## Starting design

The target was L-threonylcarbamoyladenylate synthase from Gammaproteobacteria, and the binder was a 66-residue miniprotein.

Target sequence: MAGKLLHDPVAALRRLRAGGVVALPTEAVFGLHCLPGDADAVARLRTLKRRPSRQGLILVADSLASVAPWLQTGALPRARIEARRLRPVTWLLPAGPACPEWVHGSLPEVAVRITHMPLLRAFCTASGGALVSTSANRRGWPPARTARQVQEQFGDRLDGILDAPVGGAARVSELRRLDGTVLR

Starting binder: DDDDDDIAILYKAFERDFKAYIGDIEKLLKKKSDDSDDSDDVEILREYLAKWKKYFPRVIAAAKRR

All structures and binding effects here were computed rather than measured, and may be mistaken.

Two binder helices lay against the target. On the first, L10 and F14 covered a hydrophobic patch around target P9, L119 and F123, while D3, D6, D17 and D24 paired with target R14, R17, R121 and R84, respectively. The second followed the target loop from A164 to R171.

## Design 1: Y48K, R66V

Scored the Y48K/R66V variant; predicted verdict, strongly detrimental. Binder Y48 had rested on target V166 and G168, and R66 had formed a salt bridge with target D8. The variant could not be placed reliably, so either loss might have been responsible.

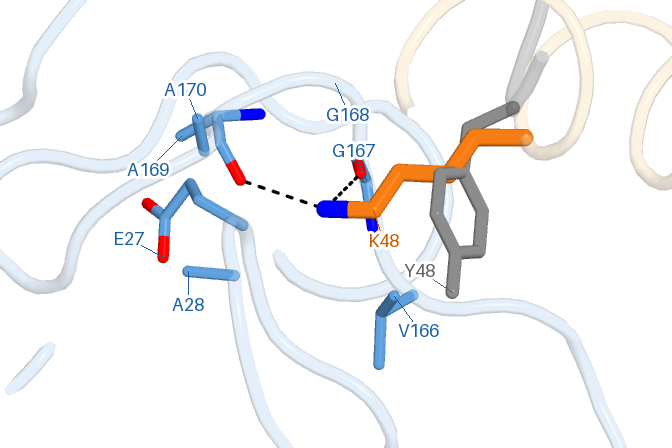
Y48K near target V166 to A170, with the old side chain gray, the new one orange and target residues blue. Dashes in these pictures mark polar contacts in a single prediction; the description keeps to bonds found in a majority of the models.

## Design 2: D6E, Y48E

It seemed that D6E with Y48E left predicted affinity lower. Binder D6 had touched target L13 and paired with R17, and glutamate preserved its charge. No dependable structure emerged, but putting a charge near target V166 looked the likelier cost.

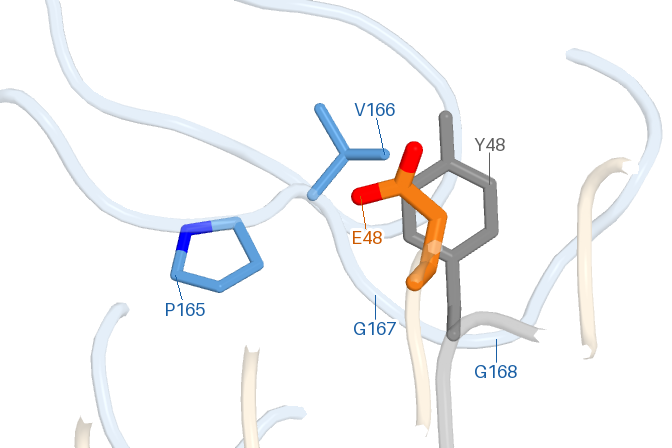
Y48E beside target P165 to G168.

## Design 3: D3P, F14W, D41N, W52F

Variant D3P/F14W/D41N/W52F, scored against the target: a loss in predicted affinity. It removed the charges pairing with target R14 and R171, enlarged the ring against target P118 and L119, and gave up a hydrogen bond to the target V166 backbone. Its placement was uncertain, and these effects could not be separated.

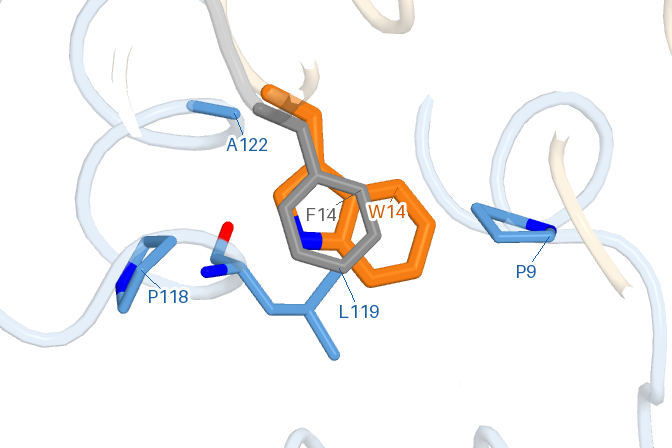
F14W among target P9, P118, L119 and A122.

## Design 4: F18M, Y48I

When introduced into this binder, F18M and Y48I impaired predicted binding. The new contacts were unresolved, but binder F18 had only grazed target P118. Every replacement of Y48 had now accompanied a loss, suggesting that a flat ring suited the target's glycine-rich loop.

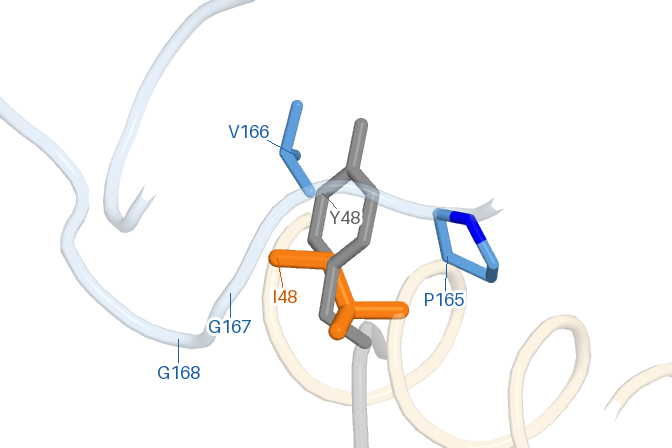
Y48I beside target P165 to G168.

## Design 5: F18V, D38K

For the F18V/D38K variant, computed affinity declined. Binder F18 and the loop residue D38 had scarcely reached target P118 and L86, respectively. With no trustworthy new structure, the contacts did not explain the result.

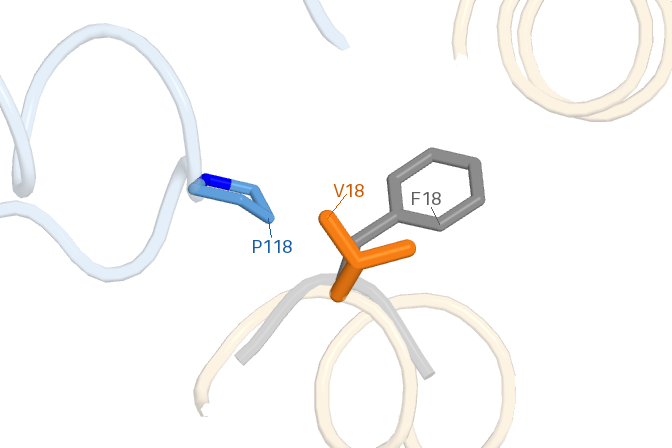
F18V next to target P118.

## Design 6: I9L, F14L

What I9L with F14L did to predicted binding, relative to the current lead, was reduce it. Binder I9 had met target A126, and F14 had covered target P118 and L119. Leucine may have covered less than the ring, though the binding geometry remained unsettled.

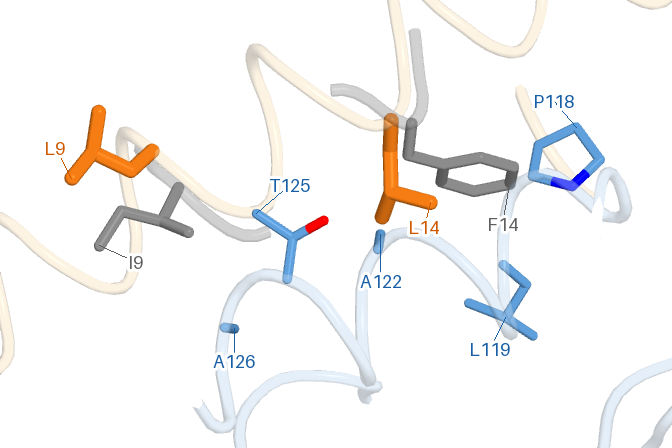
F14L and I9L near target P118, L119, A122, T125 and A126.

## Design 7: L10Y, L28M

Scored the L10Y/L28M variant; predicted verdict, severely detrimental. Binder L10 had nestled among target P9, V10, A122 and F123, while L28 had touched target L86. Burying a hydroxyl in that nonpolar pocket was a plausible penalty, with no reliable model to confirm it.

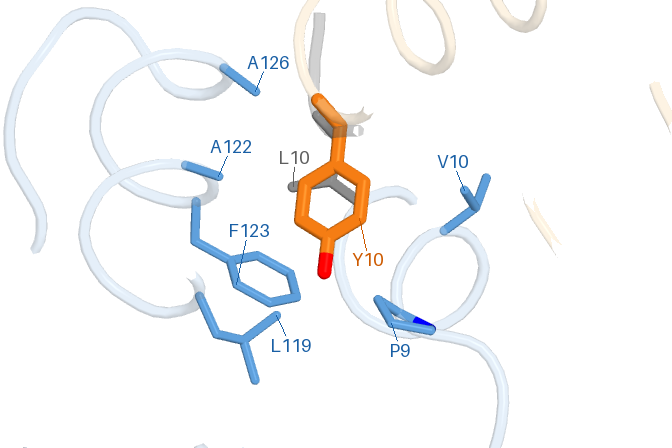
L10Y among target P9, V10, L119, A122, F123 and A126.

## Design 8: L10K, I44L, K51H, Y55R

It appeared that L10K, I44L, K51H and Y55R left modelled affinity far lower. Binder I44 had contacted target A170, and K51 and Y55 had flanked target P165. No clear arrangement emerged, but the new charges at binder positions 10 and 55 probably suited their nonpolar surroundings poorly.

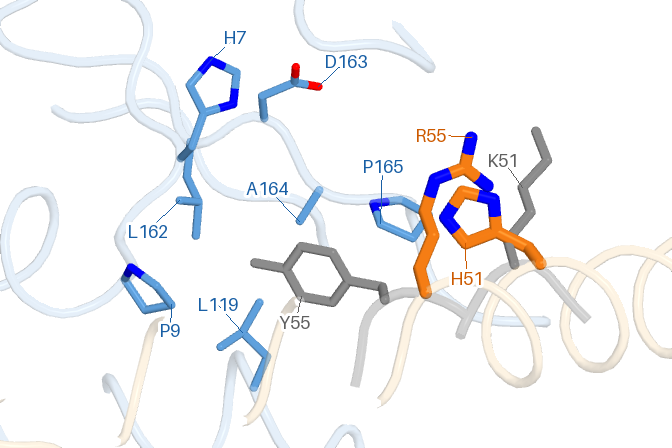
Y55R and K51H near target P9, L119, A164 and P165.

## Design 9: D3E, F14Y

Variant D3E/F14Y, scored against the target: a large gain in predicted affinity. Binder E3 kept the salt bridge to target R14, and Y14 stayed on target P118 and L119. Nearby, binder L10 gained target L13 and A126, and binder A13 reached target A122, although Y11 lost its packing against target P9. The first helix may have seated better, but neither change could be credited alone. This became the current lead.

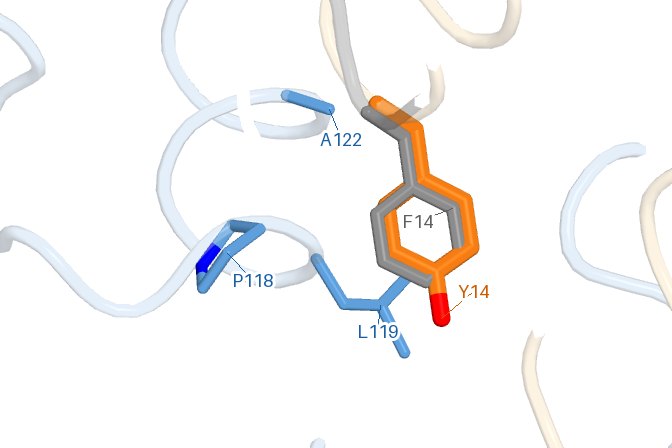
F14Y beside target P118, L119 and A122.

## Design 10: E3A, R66K

When introduced into the current lead, E3A and R66K impaired computed binding. The salt bridges to target R14 and D8 both disappeared, and neither new residue held a lasting contact. Lysine kept the charge but perhaps lacked arginine's reach.

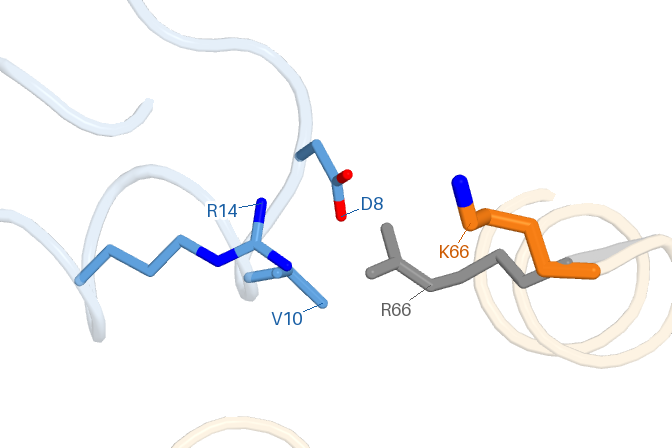
R66K near target D8, V10 and R14.

## Design 11: E3I, D41E

For the E3I/D41E variant, predicted affinity held about steady. The salt bridges to target R14 and R171 were lost, but I3 lay against target L13, R14 and R17, and E41 against target L86 and A170. Added packing may have offset the lost charge pairs. Neither change was kept.

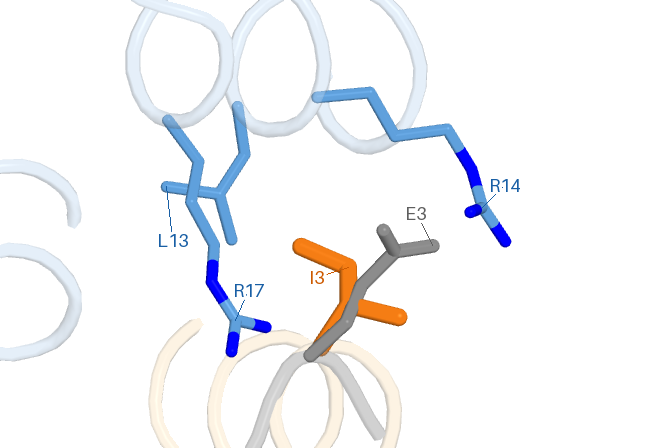
E3I beside target L13, R14 and R17.

## Design 12: Y14H, I25K

What Y14H with I25K did to modelled binding was reduce it sharply. Binder Y14 had covered target P118 and L119, whereas I25 had no persistent target contact. The smaller, more polar histidine may have fitted that patch badly, but the complex was too uncertain to tell.

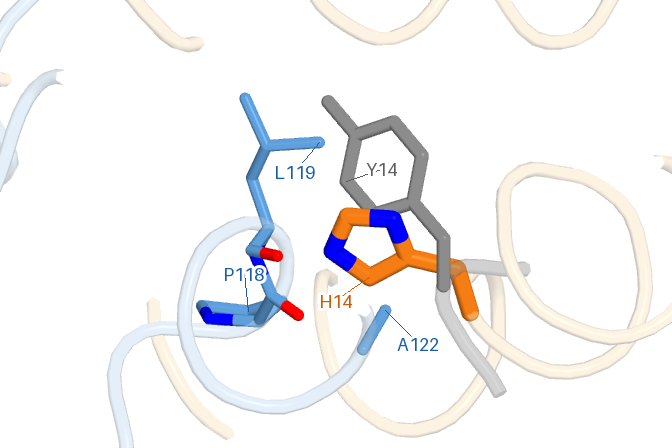
Y14H beside target P118, L119 and A122.

## Design 13: D2S, D24Y, L45F, Y55A

Scored the D2S/D24Y/L45F/Y55A variant; predicted verdict, highly detrimental. Binder D2 had been peripheral, D24 had paired with target R84, L45 had met target G168, and Y55 had spanned target L119, A164 and P165. Without a credible new structure, losing the ring at 55 and crowding at 45 both remained possible causes.

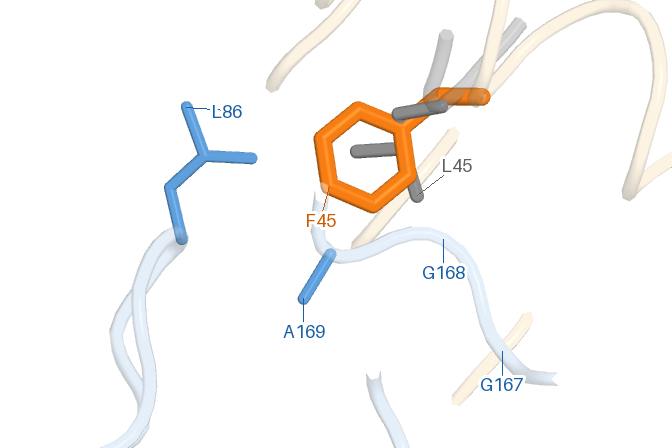
L45F near target L86 and G167 to A169.

## Design 14: L10F, A13T, Y21W, L28N

It seemed that L10F, A13T, Y21W and L28N left predicted affinity higher. Binder F10 stayed in the pocket, trading target L13 for L119, and T13 remained against target A122. At binder position 21, tryptophan kept target P118 and exchanged R84 and H116 for M117 and G167, while binder N28 made no consistent contact. The larger side chains at 10 and 21 plausibly filled the interface better. All four changes entered the current lead.

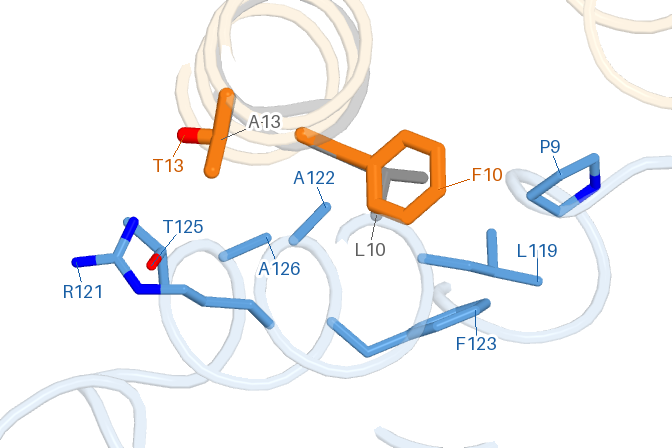
L10F and A13T among target P9, L119, A122, F123 and A126.

## Design 15: D2N, F10R

Variant D2N/F10R, scored against the target: a large loss in computed affinity. Binder position 2 had hardly been involved, but R10 lost target P9, L119, F123 and A126, touching only A122 and T125. The binder shifted, and its E3 and I9 lost packing too, consistent with a pocket that rejected charge.

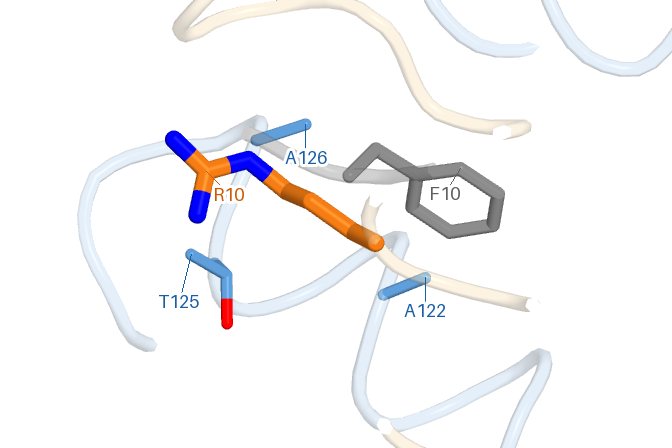
F10R near target A122, T125 and A126, with the old binder overlaid on the new pose.

## Design 16: D24F, W52N

When introduced into this binder, D24F and W52N improved predicted binding. Binder D24 had by then only brushed target R84, whereas F24 lay along R84, R85 and L86. Binder N52 gave up much of tryptophan's packing but kept target P165 and the hydrogen bond to the V166 backbone.

Binder T13 gained target R121, and W21 and I25 reached target G168, while Y48 lost G168 and F10 lost target A126. The new packing may have outweighed the losses. Both changes joined the current lead.

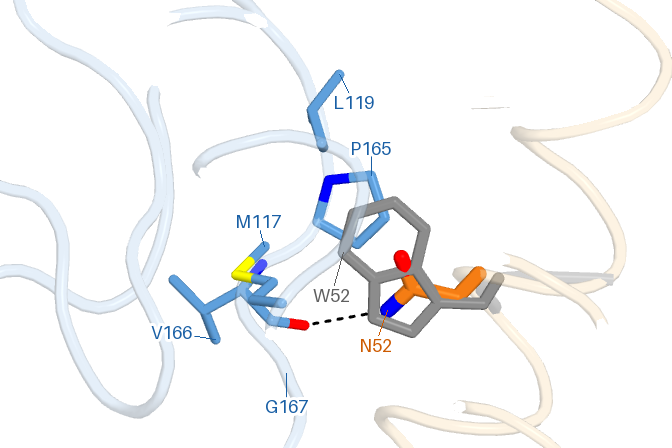
W52N near target M117, L119 and P165 to G167.

## Design 17: E3S, W21P

For the E3S/W21P variant, expected affinity declined steeply. Binder E3 had paired with target R14, and W21 had bridged target M117, P118, G167 and G168. Proline removed that ring and probably disturbed the first helix, although the variant's position could not be established.

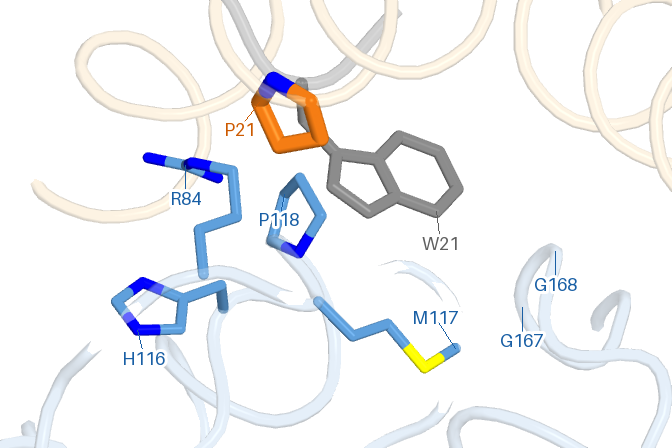
W21P near target M117, P118, G167 and G168.

## Design 18: D17E, F24Y

What D17E with F24Y did to predicted binding, relative to the current lead, was essentially nothing. Binder E17 kept the salt bridge to target R121, and Y24 added hydrogen bonds to the target R84 and L86 backbone. Binder L45 and Y48 gained target G168, but W21 lost it and target M117, so the effects may have cancelled. Neither change was kept.

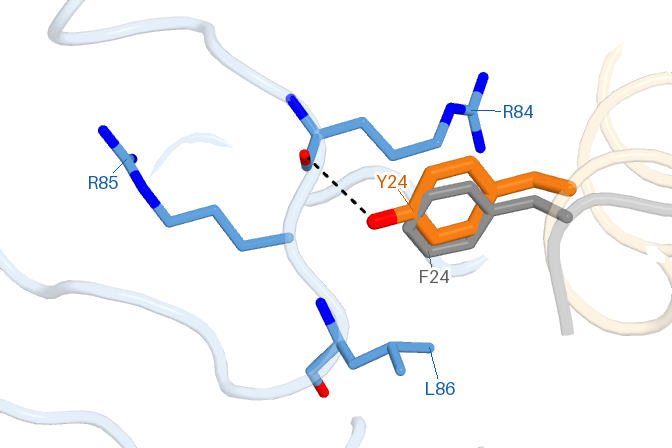
F24Y beside target R84, R85 and L86.

## Final design and lessons

Design 16 was the best overall, with predicted binding far better than at the start. It carried D3E, L10F, A13T, F14Y, Y21W, D24F, L28N and W52N.

Final binder: DDEDDDIAIFYKTYERDFKAWIGFIEKNLKKKSDDSDDSDDVEILREYLAKNKKYFPRVIAAAKRR

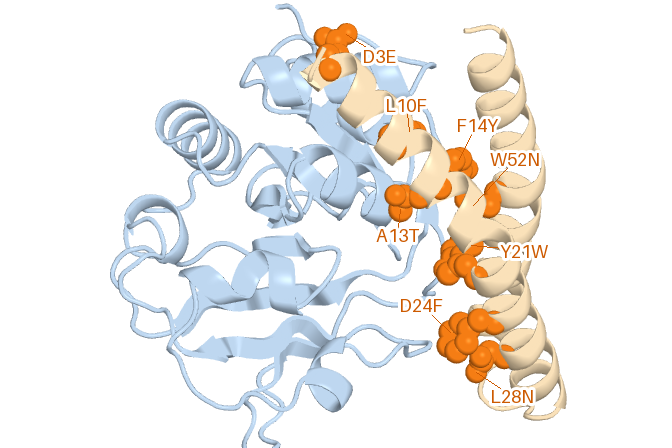
The final complex, with the target pale blue, the binder pale orange and side chains that differ from the start as orange spheres.

Changes always came in groups, so preferences at single positions were inferred. The predictions favored an aromatic face on the binder's first helix: phenylalanine at 10 in the pocket around target F123, tyrosine at 14 over target P118 and L119, tryptophan at 21, and phenylalanine or tyrosine at 24 along target R84 to L86. On the second helix, they favored keeping Y48 and Y55 against the target loop, with a hydrogen-bond donor at 52 that did not need to be large.

Around this core, the favored designs kept acidic residues facing target R14, R17 and R121, and binder R66 facing target D8, although hydrophobic packing appeared able to substitute at position 3. The predictions argued against charge or a hydroxyl at binder position 10, leucine, histidine or tryptophan at 14, proline within the first helix, and removing the rings at 48 and 55.